# Side-chain swaps in a minibinder for a MarR family regulator

Target, a MarR family transcriptional regulator from Polynucleobacter: MKTLISLNATGFEYFLFMESKDAVHKKYDISERECFILRVISQSYIRNQKMRVSDVLALKDFASPATLHGIVKSLIKKGNLSVLLDAVDGRVKYLEPTPLTLKMYKEMTKNFMKIGRGN

Starting binder, 94 residues: GPTEEELFAAAGPEFPAAEFVRANLPDDPEARRRVLERLAELLEARRRLDALLREFEGIPYGELSPEQQERLDRAFDAFVDALRALKDEFRAAQ

The binder's fourth helix supplies most of the starting interface, lying against target Phe12 to Lys27 and target Asn111 to Arg117. The site mixes nonpolar side chains (target Phe12, Leu16, Ala23, Ile115) with charged ones (target Glu13, Lys26, Lys27, Lys114).

All structures and outcomes here are computed, and real binding may differ. Each mutant is built on and compared with the best design so far, called the reference. Residues belong to the binder unless marked as the target's.

## 1. Positions 80, 88 and 90

This mutant has phenylalanine in place of Val80, glutamine in place of Asp88 and leucine in place of Phe90. Val80 packs against target Asn111, Lys114 and Ile115, Asp88 grazes the target's tail, and Phe90 meets target Phe12.

When these swaps enter the reference, predicted binding declines sharply. No reliable pose emerges, so neither new contacts nor a single culprit can be identified.

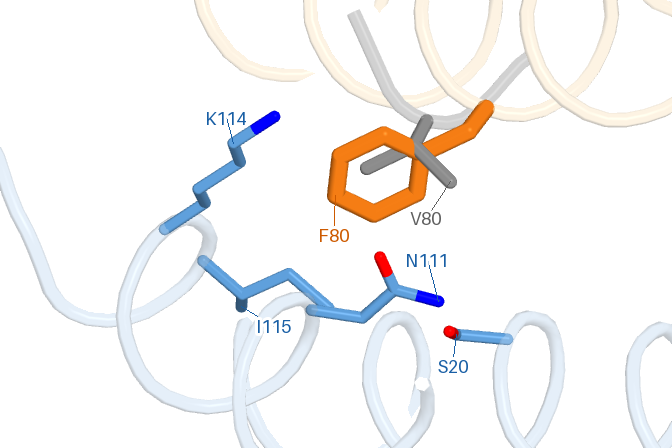
Phenylalanine (orange) in place of Val80 (gray), with target Asn111, Lys114 and Ile115 in blue. These views use one predicted model apiece and draw its polar contacts as dashes; the text follows the consensus of the predictions, so the two can differ.

## 2. Position 91

Threonine goes in place of Arg91, which forms a salt bridge with target Glu13.

This variant is predicted to bind about as well as the reference, which stays. Thr91 only brushes target Ala9, so the bridge appears dispensable.

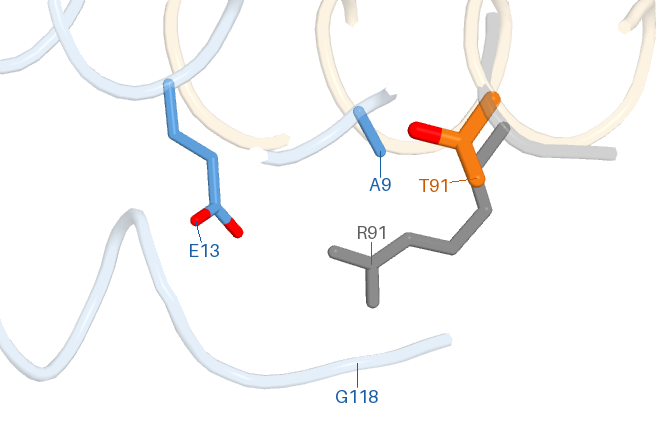
Threonine in place of Arg91, near target Ala9 and Glu13.

## 3. Position 90

Tyrosine goes in place of Phe90, a packing partner of target Phe12.

The swap seems to hurt predicted binding, and the complex has no trustworthy pose. The added hydroxyl may be hard to accommodate in a nonpolar contact, though no structure confirms this.

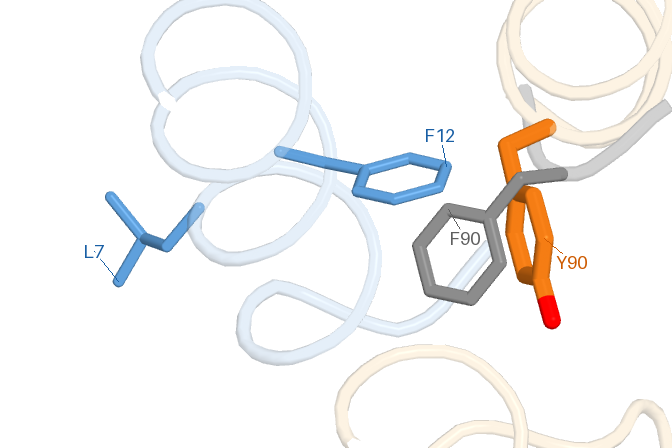
Tyrosine in place of Phe90, near target Leu7 and Phe12.

## 4. Position 53

Phenylalanine goes in place of Leu53, which lies against target Lys26 and Lys27 from helix 3.

Modelled binding rises, and this mutant becomes the reference. Phe53 keeps both partners, while Asp50 gains a salt bridge to target Lys26 and Phe76 reaches target Lys27. Lysine has a long hydrocarbon stem below its charge, and the ring may cover these stems well.

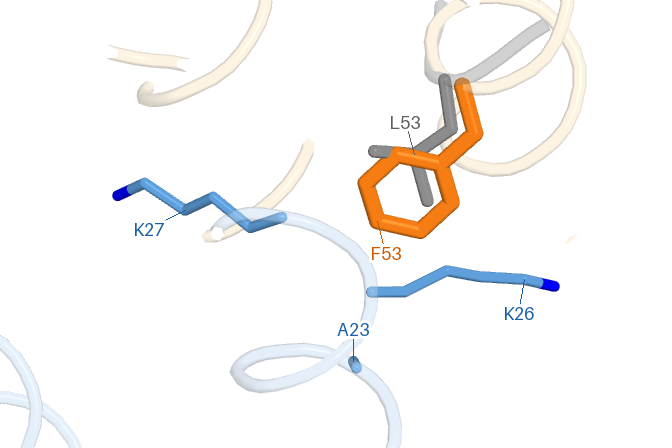
Phenylalanine in place of Leu53, near target Lys26 and Lys27.

## 5. Positions 26, 53 and 81

Glutamate goes in place of Pro26, Phe53 and Asp81. Pro26 has no lasting target contact, Phe53 covers target Lys26 and Lys27, and Asp81 pairs with target Lys114.

Relative to the reference, the swaps seem to disfavor the modelled complex. Glu53 forms a salt bridge with target Lys26 but leaves Lys27, Glu81 loses its bridge, and Glu26 skims target Lys2. The new charge pair may not repay the lost contacts, but the effects cannot be separated.

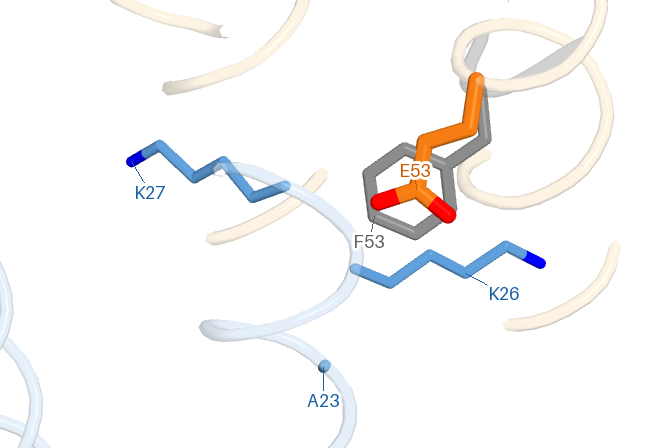
Glutamate in place of Phe53, near target Lys26 and Lys27.

## 6. Position 87

Aspartate goes in place of Lys87, which packs on target Leu16 and hydrogen-bonds to the backbone of target Ile115 and Arg117.

With this swap, predicted binding falls steeply. Asp87 touches target Phe12, Glu13 and Leu16 but loses the backbone bonds, and packing at Leu83 and Arg84 thins. Aspartate's side chain cannot donate hydrogen bonds, and repulsion from target Glu13 probably adds to the cost.

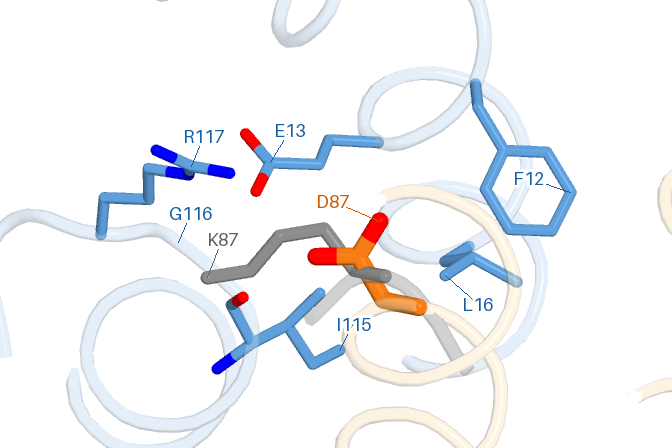
Aspartate in place of Lys87, near target Glu13, Leu16 and Ile115.

## 7. Positions 20, 79 and 91

This mutant has valine in place of Phe20, asparagine in place of Phe79 and methionine in place of Arg91. Phe20 touches target Leu7, Phe12 and Phe15, and Phe79 touches target Glu19 and Ala23. Arg91 meets target Ala9 and Glu13.

The variant is a weaker predicted binder than the reference. Val20 loses target Leu7, Asn79 disengages, and Met91 keeps only target Ala9. Since the Arg91 bridge looked dispensable, removing the rings is the likelier cause.

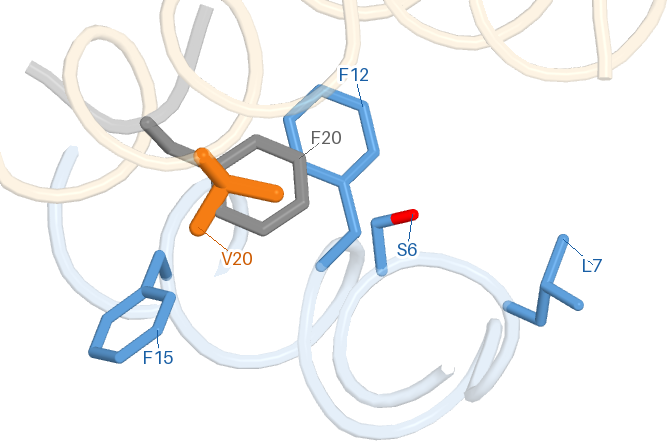
Valine in place of Phe20, near target Leu7, Phe12 and Phe15.

## 8. Position 23

Threonine goes in place of Ala23, a helix 2 residue with no regular target contact.

The swap seems to do nothing to predicted binding and is not kept. Thr23 also stays clear of the target, and the loss of contacts with target Leu7 and Ala9 elsewhere has no evident cost.

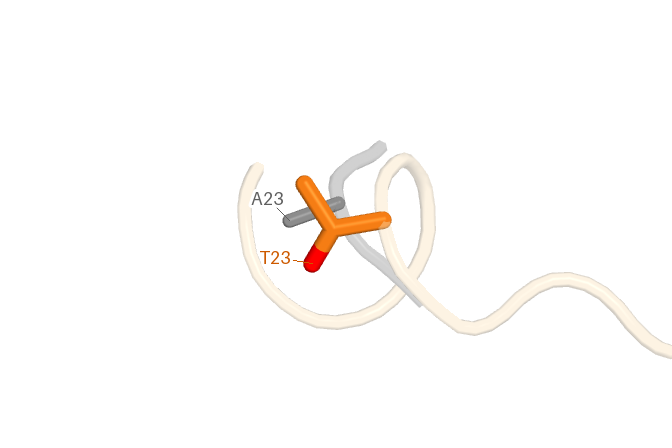
Threonine in place of Ala23, with no target residue close enough to draw.

## 9. Positions 27 and 53

Glutamine goes in place of Asp27, a loop residue off the interface, and tyrosine in place of Phe53, which rests on target Lys26 and Lys27.

Binding drops in the model. Gln27 remains uninvolved, while Tyr53 keeps both lysines and adds a hydrogen bond to the backbone of target Ala23. These contacts do not explain the decline; the cost of taking a hydroxyl out of water, or the loop swap, might.

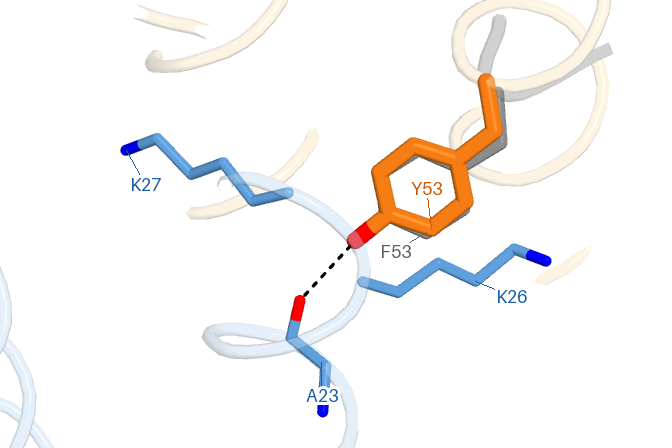
Tyrosine in place of Phe53, near target Ala23, Lys26 and Lys27.

## 10. Positions 25 and 84

Isoleucine goes in place of Leu25, which makes no stable target contact, and phenylalanine in place of Arg84, which packs on target Ile115 close to the like-charged target Arg117.

Compared with the reference, the pair seems to work against the predicted complex. Phe84 packs on target Lys114 and Ile115, and Ile25 stays uninvolved. Val21 loses target Phe12, Asp50 loses its bridge, and Phe20 shifts partners, so either swap may be disturbing the wider fit.

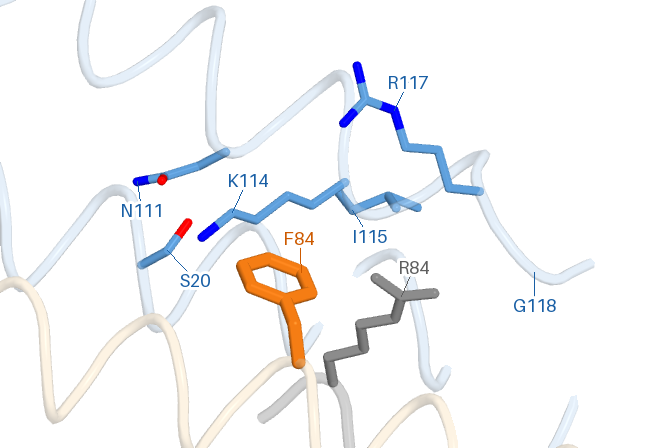
Phenylalanine in place of Arg84, near target Lys114, Ile115 and Arg117.

## 11. Position 87

Asparagine goes in place of Lys87, which touches target Leu16 and bonds to the backbone of target Ile115 and Arg117.

When this swap is introduced, predicted binding improves, giving a new reference. Asn87 retains target Leu16 and the bond to target Ile115, and adds a hydrogen bond to target Glu13. Phe53 also reaches target Ala23. Asparagine is nearly aspartate's size, so their opposite outcomes point to chemistry: a neutral amide can donate to both acid and backbone without repulsion.

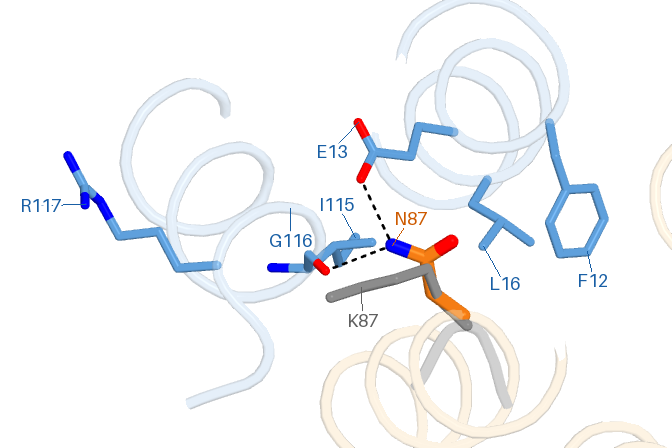
Asparagine in place of Lys87, near target Glu13, Leu16 and Ile115.

## 12. Positions 14 and 76

Aspartate goes in place of Glu14, a loop residue without a steady partner, and serine in place of Phe76, which packs on target Ala23, Val24 and Lys27.

The variant is a stronger predicted binder, and both swaps carry forward. Asp14 stays unengaged and Ser76 scarcely reaches the target. However, Pro60, Tyr61 and Leu72 gain packing on target Lys78, Tyr28 and Lys27, respectively. Removing the ring may let this end settle closer, although neither swap is tested alone.

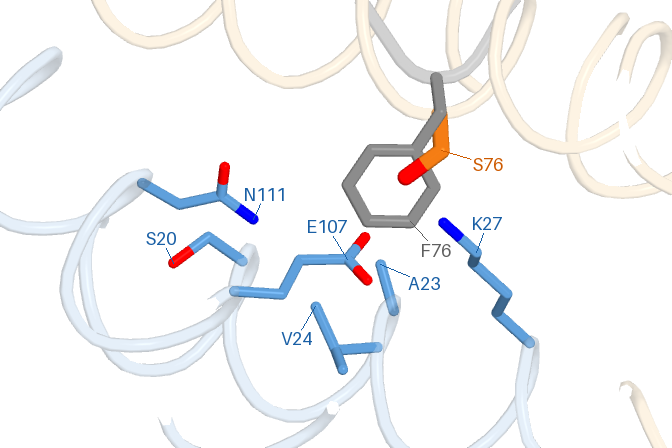
Serine in place of Phe76, near target Ala23, Val24 and Lys27.

## 13. Positions 16, 27 and 53

This mutant has tryptophan in place of Pro16, asparagine in place of Asp27 and alanine in place of Phe53. Pro16 meets target Phe15, Asp27 has no partner, and Phe53 spans target Ala23, Lys26 and Lys27.

Together the swaps seem to hurt predicted binding. Trp16 leaves target Phe15 and grazes target Glu19, Asn27 remains free, and Ala53 keeps only target Lys26. Reduced nonpolar cover at either 16 or 53 could be responsible.

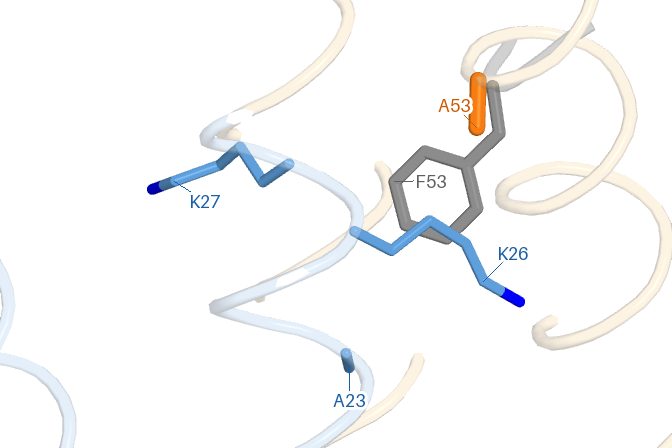
Alanine in place of Phe53, near target Ala23, Lys26 and Lys27.

## 14. Position 50

Serine goes in place of Asp50, now only in slight contact with target Lys26.

Modelled binding holds steady, and the reference stands. Ser50 has no lasting partner, suggesting that the intermittent charge pair contributes little.

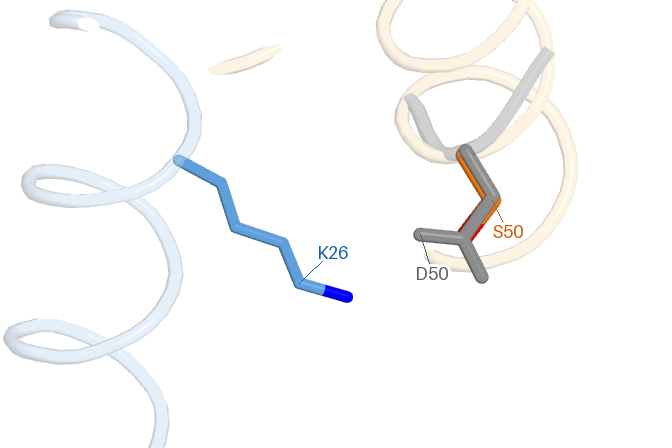
Serine in place of Asp50, near target Lys26.

## 15. Positions 63, 80 and 84

Leucine goes in place of Glu63, phenylalanine in place of Val80 and tryptophan in place of Arg84. Glu63 skims target Lys77, Val80 packs on target Asn111 and Ile115, and Arg84 lies along target Lys114, Ile115 and Gly118.

Relative to the reference, these swaps seem to disfavor the modelled complex. Leu63 remains marginal. Phe80 leaves target Ile115 for target Ser20, Ala23 and Val24, while Trp84 covers target Asn111, Lys114 and Ile115. Leu83, Asp88 and Arg91 lose contacts with the target's C-terminal stretch, which the bulky rings may be pushing away.

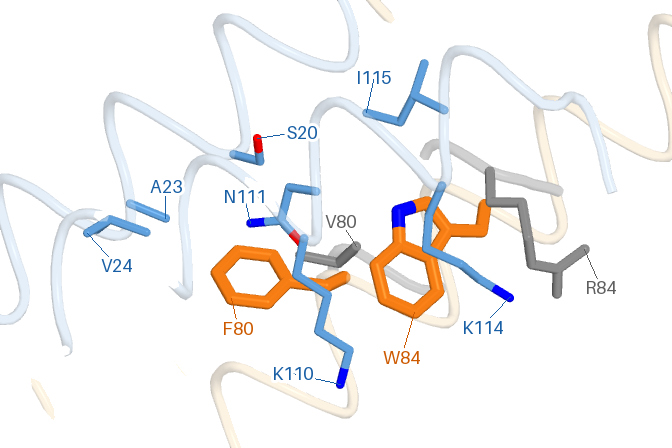
Tryptophan in place of Arg84 and phenylalanine in place of Val80, near target Ser20, Asn111 and Ile115.

## 16. Position 53

Isoleucine goes in place of Phe53, which contacts target Ala23, Lys26 and Lys27.

With this swap, predicted binding is essentially unchanged, and Phe53 stays. Ile53 touches only target Lys26, so neither a ring nor its full reach seems required. A sizeable nonpolar group may suffice, though the contacts do not explain why isoleucine matches phenylalanine when leucine, in an earlier background, did not.

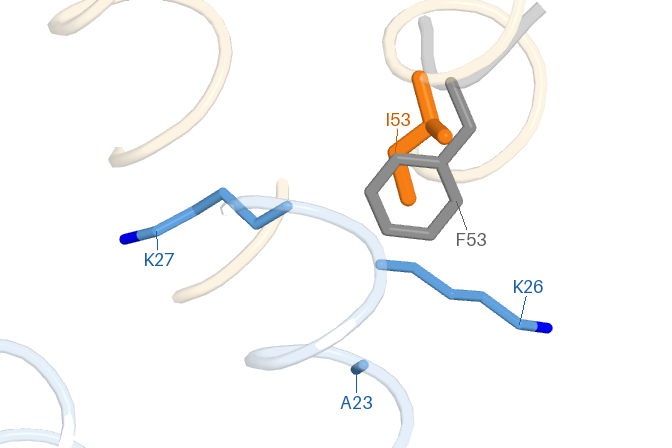
Isoleucine in place of Phe53, near target Ala23, Lys26 and Lys27.

## 17. Positions 17, 60 and 91

This mutant has proline in place of Ala17, glycine in place of Pro60 and glutamine in place of Arg91. Ala17 brushes target Phe12, Leu16 and Glu19, and Pro60 packs on target Lys78. Arg91 pairs with target Glu13 and bonds to the backbone of target Gly116.

The variant is predicted to bind more strongly and becomes the reference. Pro17 packs on target Leu16 and Glu19. Gln91 bonds to the backbone of target Ala9 and packs on target Ala9 and Arg117. Gly60 makes little contact, but its flexibility may help its loop, where Gly58 gains a backbone hydrogen bond to target Asp29 and Glu63 a salt bridge to target Lys77. No swap can be credited individually.

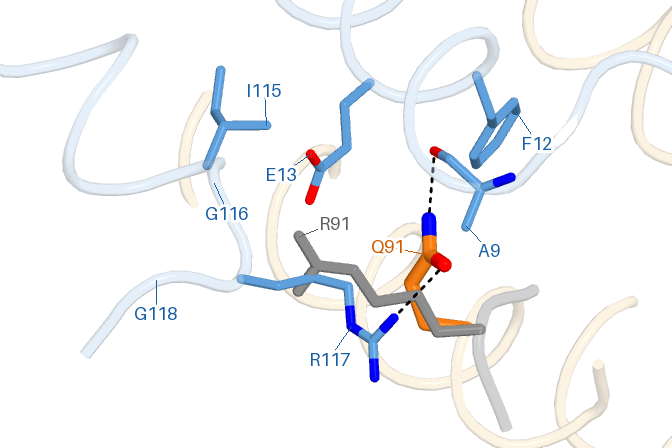
Glutamine in place of Arg91, near target Ala9, Glu13 and Arg117.

## 18. Position 16

Valine goes in place of Pro16, which sits against target Phe15.

The swap seems to make no difference to predicted binding and is not adopted. Val16 keeps the same partner, so either compact nonpolar residue appears adequate.

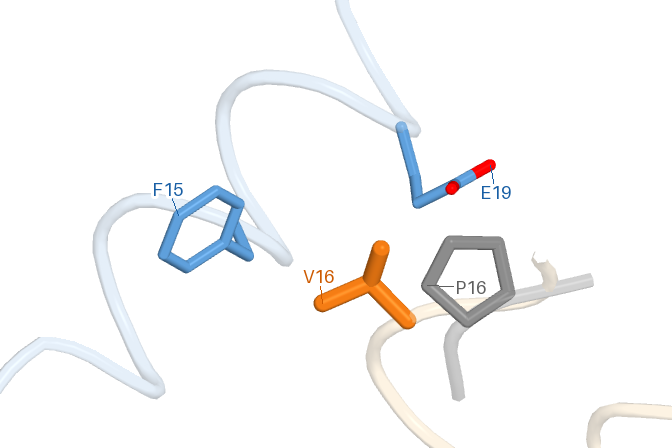
Valine in place of Pro16, near target Phe15 and Glu19.

## The resulting design

Mutant 17 is the best overall, with a confidently modelled interface and far better predicted binding than the start. It carries Asp14, Pro17, Phe53, Gly60, Ser76, Asn87 and Gln91.

Final sequence: GPTEEELFAAAGPDFPPAEFVRANLPDDPEARRRVLERLAELLEARRRLDALFREFEGIGYGELSPEQQERLDRASDAFVDALRALNDEFQAAQ

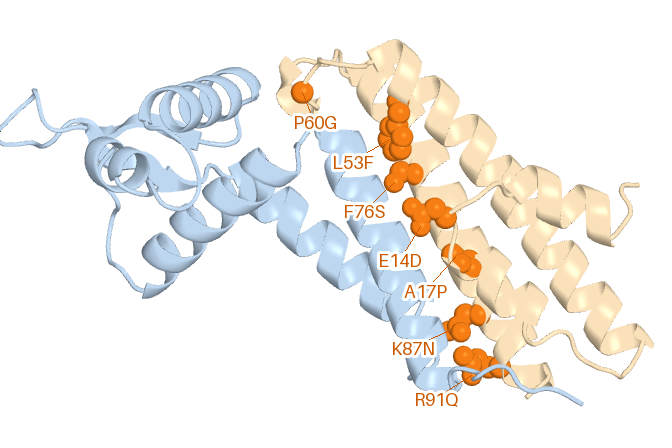
The final complex, with the target pale blue, the binder pale orange and the changed side chains as orange spheres.

## What this target wants

The predictions favor nonpolar cover over target Phe12 and Phe15, supplied by Pro16, Phe20, Val21, Leu86 and Phe90. Phe79, Val80, Leu83 and Arg84 continue the packing toward target Ala23 and Ile115, though none of these four is varied alone.

The clearest preferences are a neutral hydrogen-bond donor at 87, linking target Glu13 with the target Ile115 backbone, and phenylalanine or isoleucine at 53, beside target Lys26. Small residues at 60 and 76, proline at 17 and glutamine at 91 are favored in combinations. Salt bridges from Glu63, Asp73 and Asp81 to target lysines are present in the final model, while those from 50 and 91 appear optional.

The predictions argue most directly against aspartate at 87 and tyrosine at 90. Mutants with several swaps also caution against aromatics at 80 and 84, removing the rings at 20 and 79, and polar or very small residues at 53.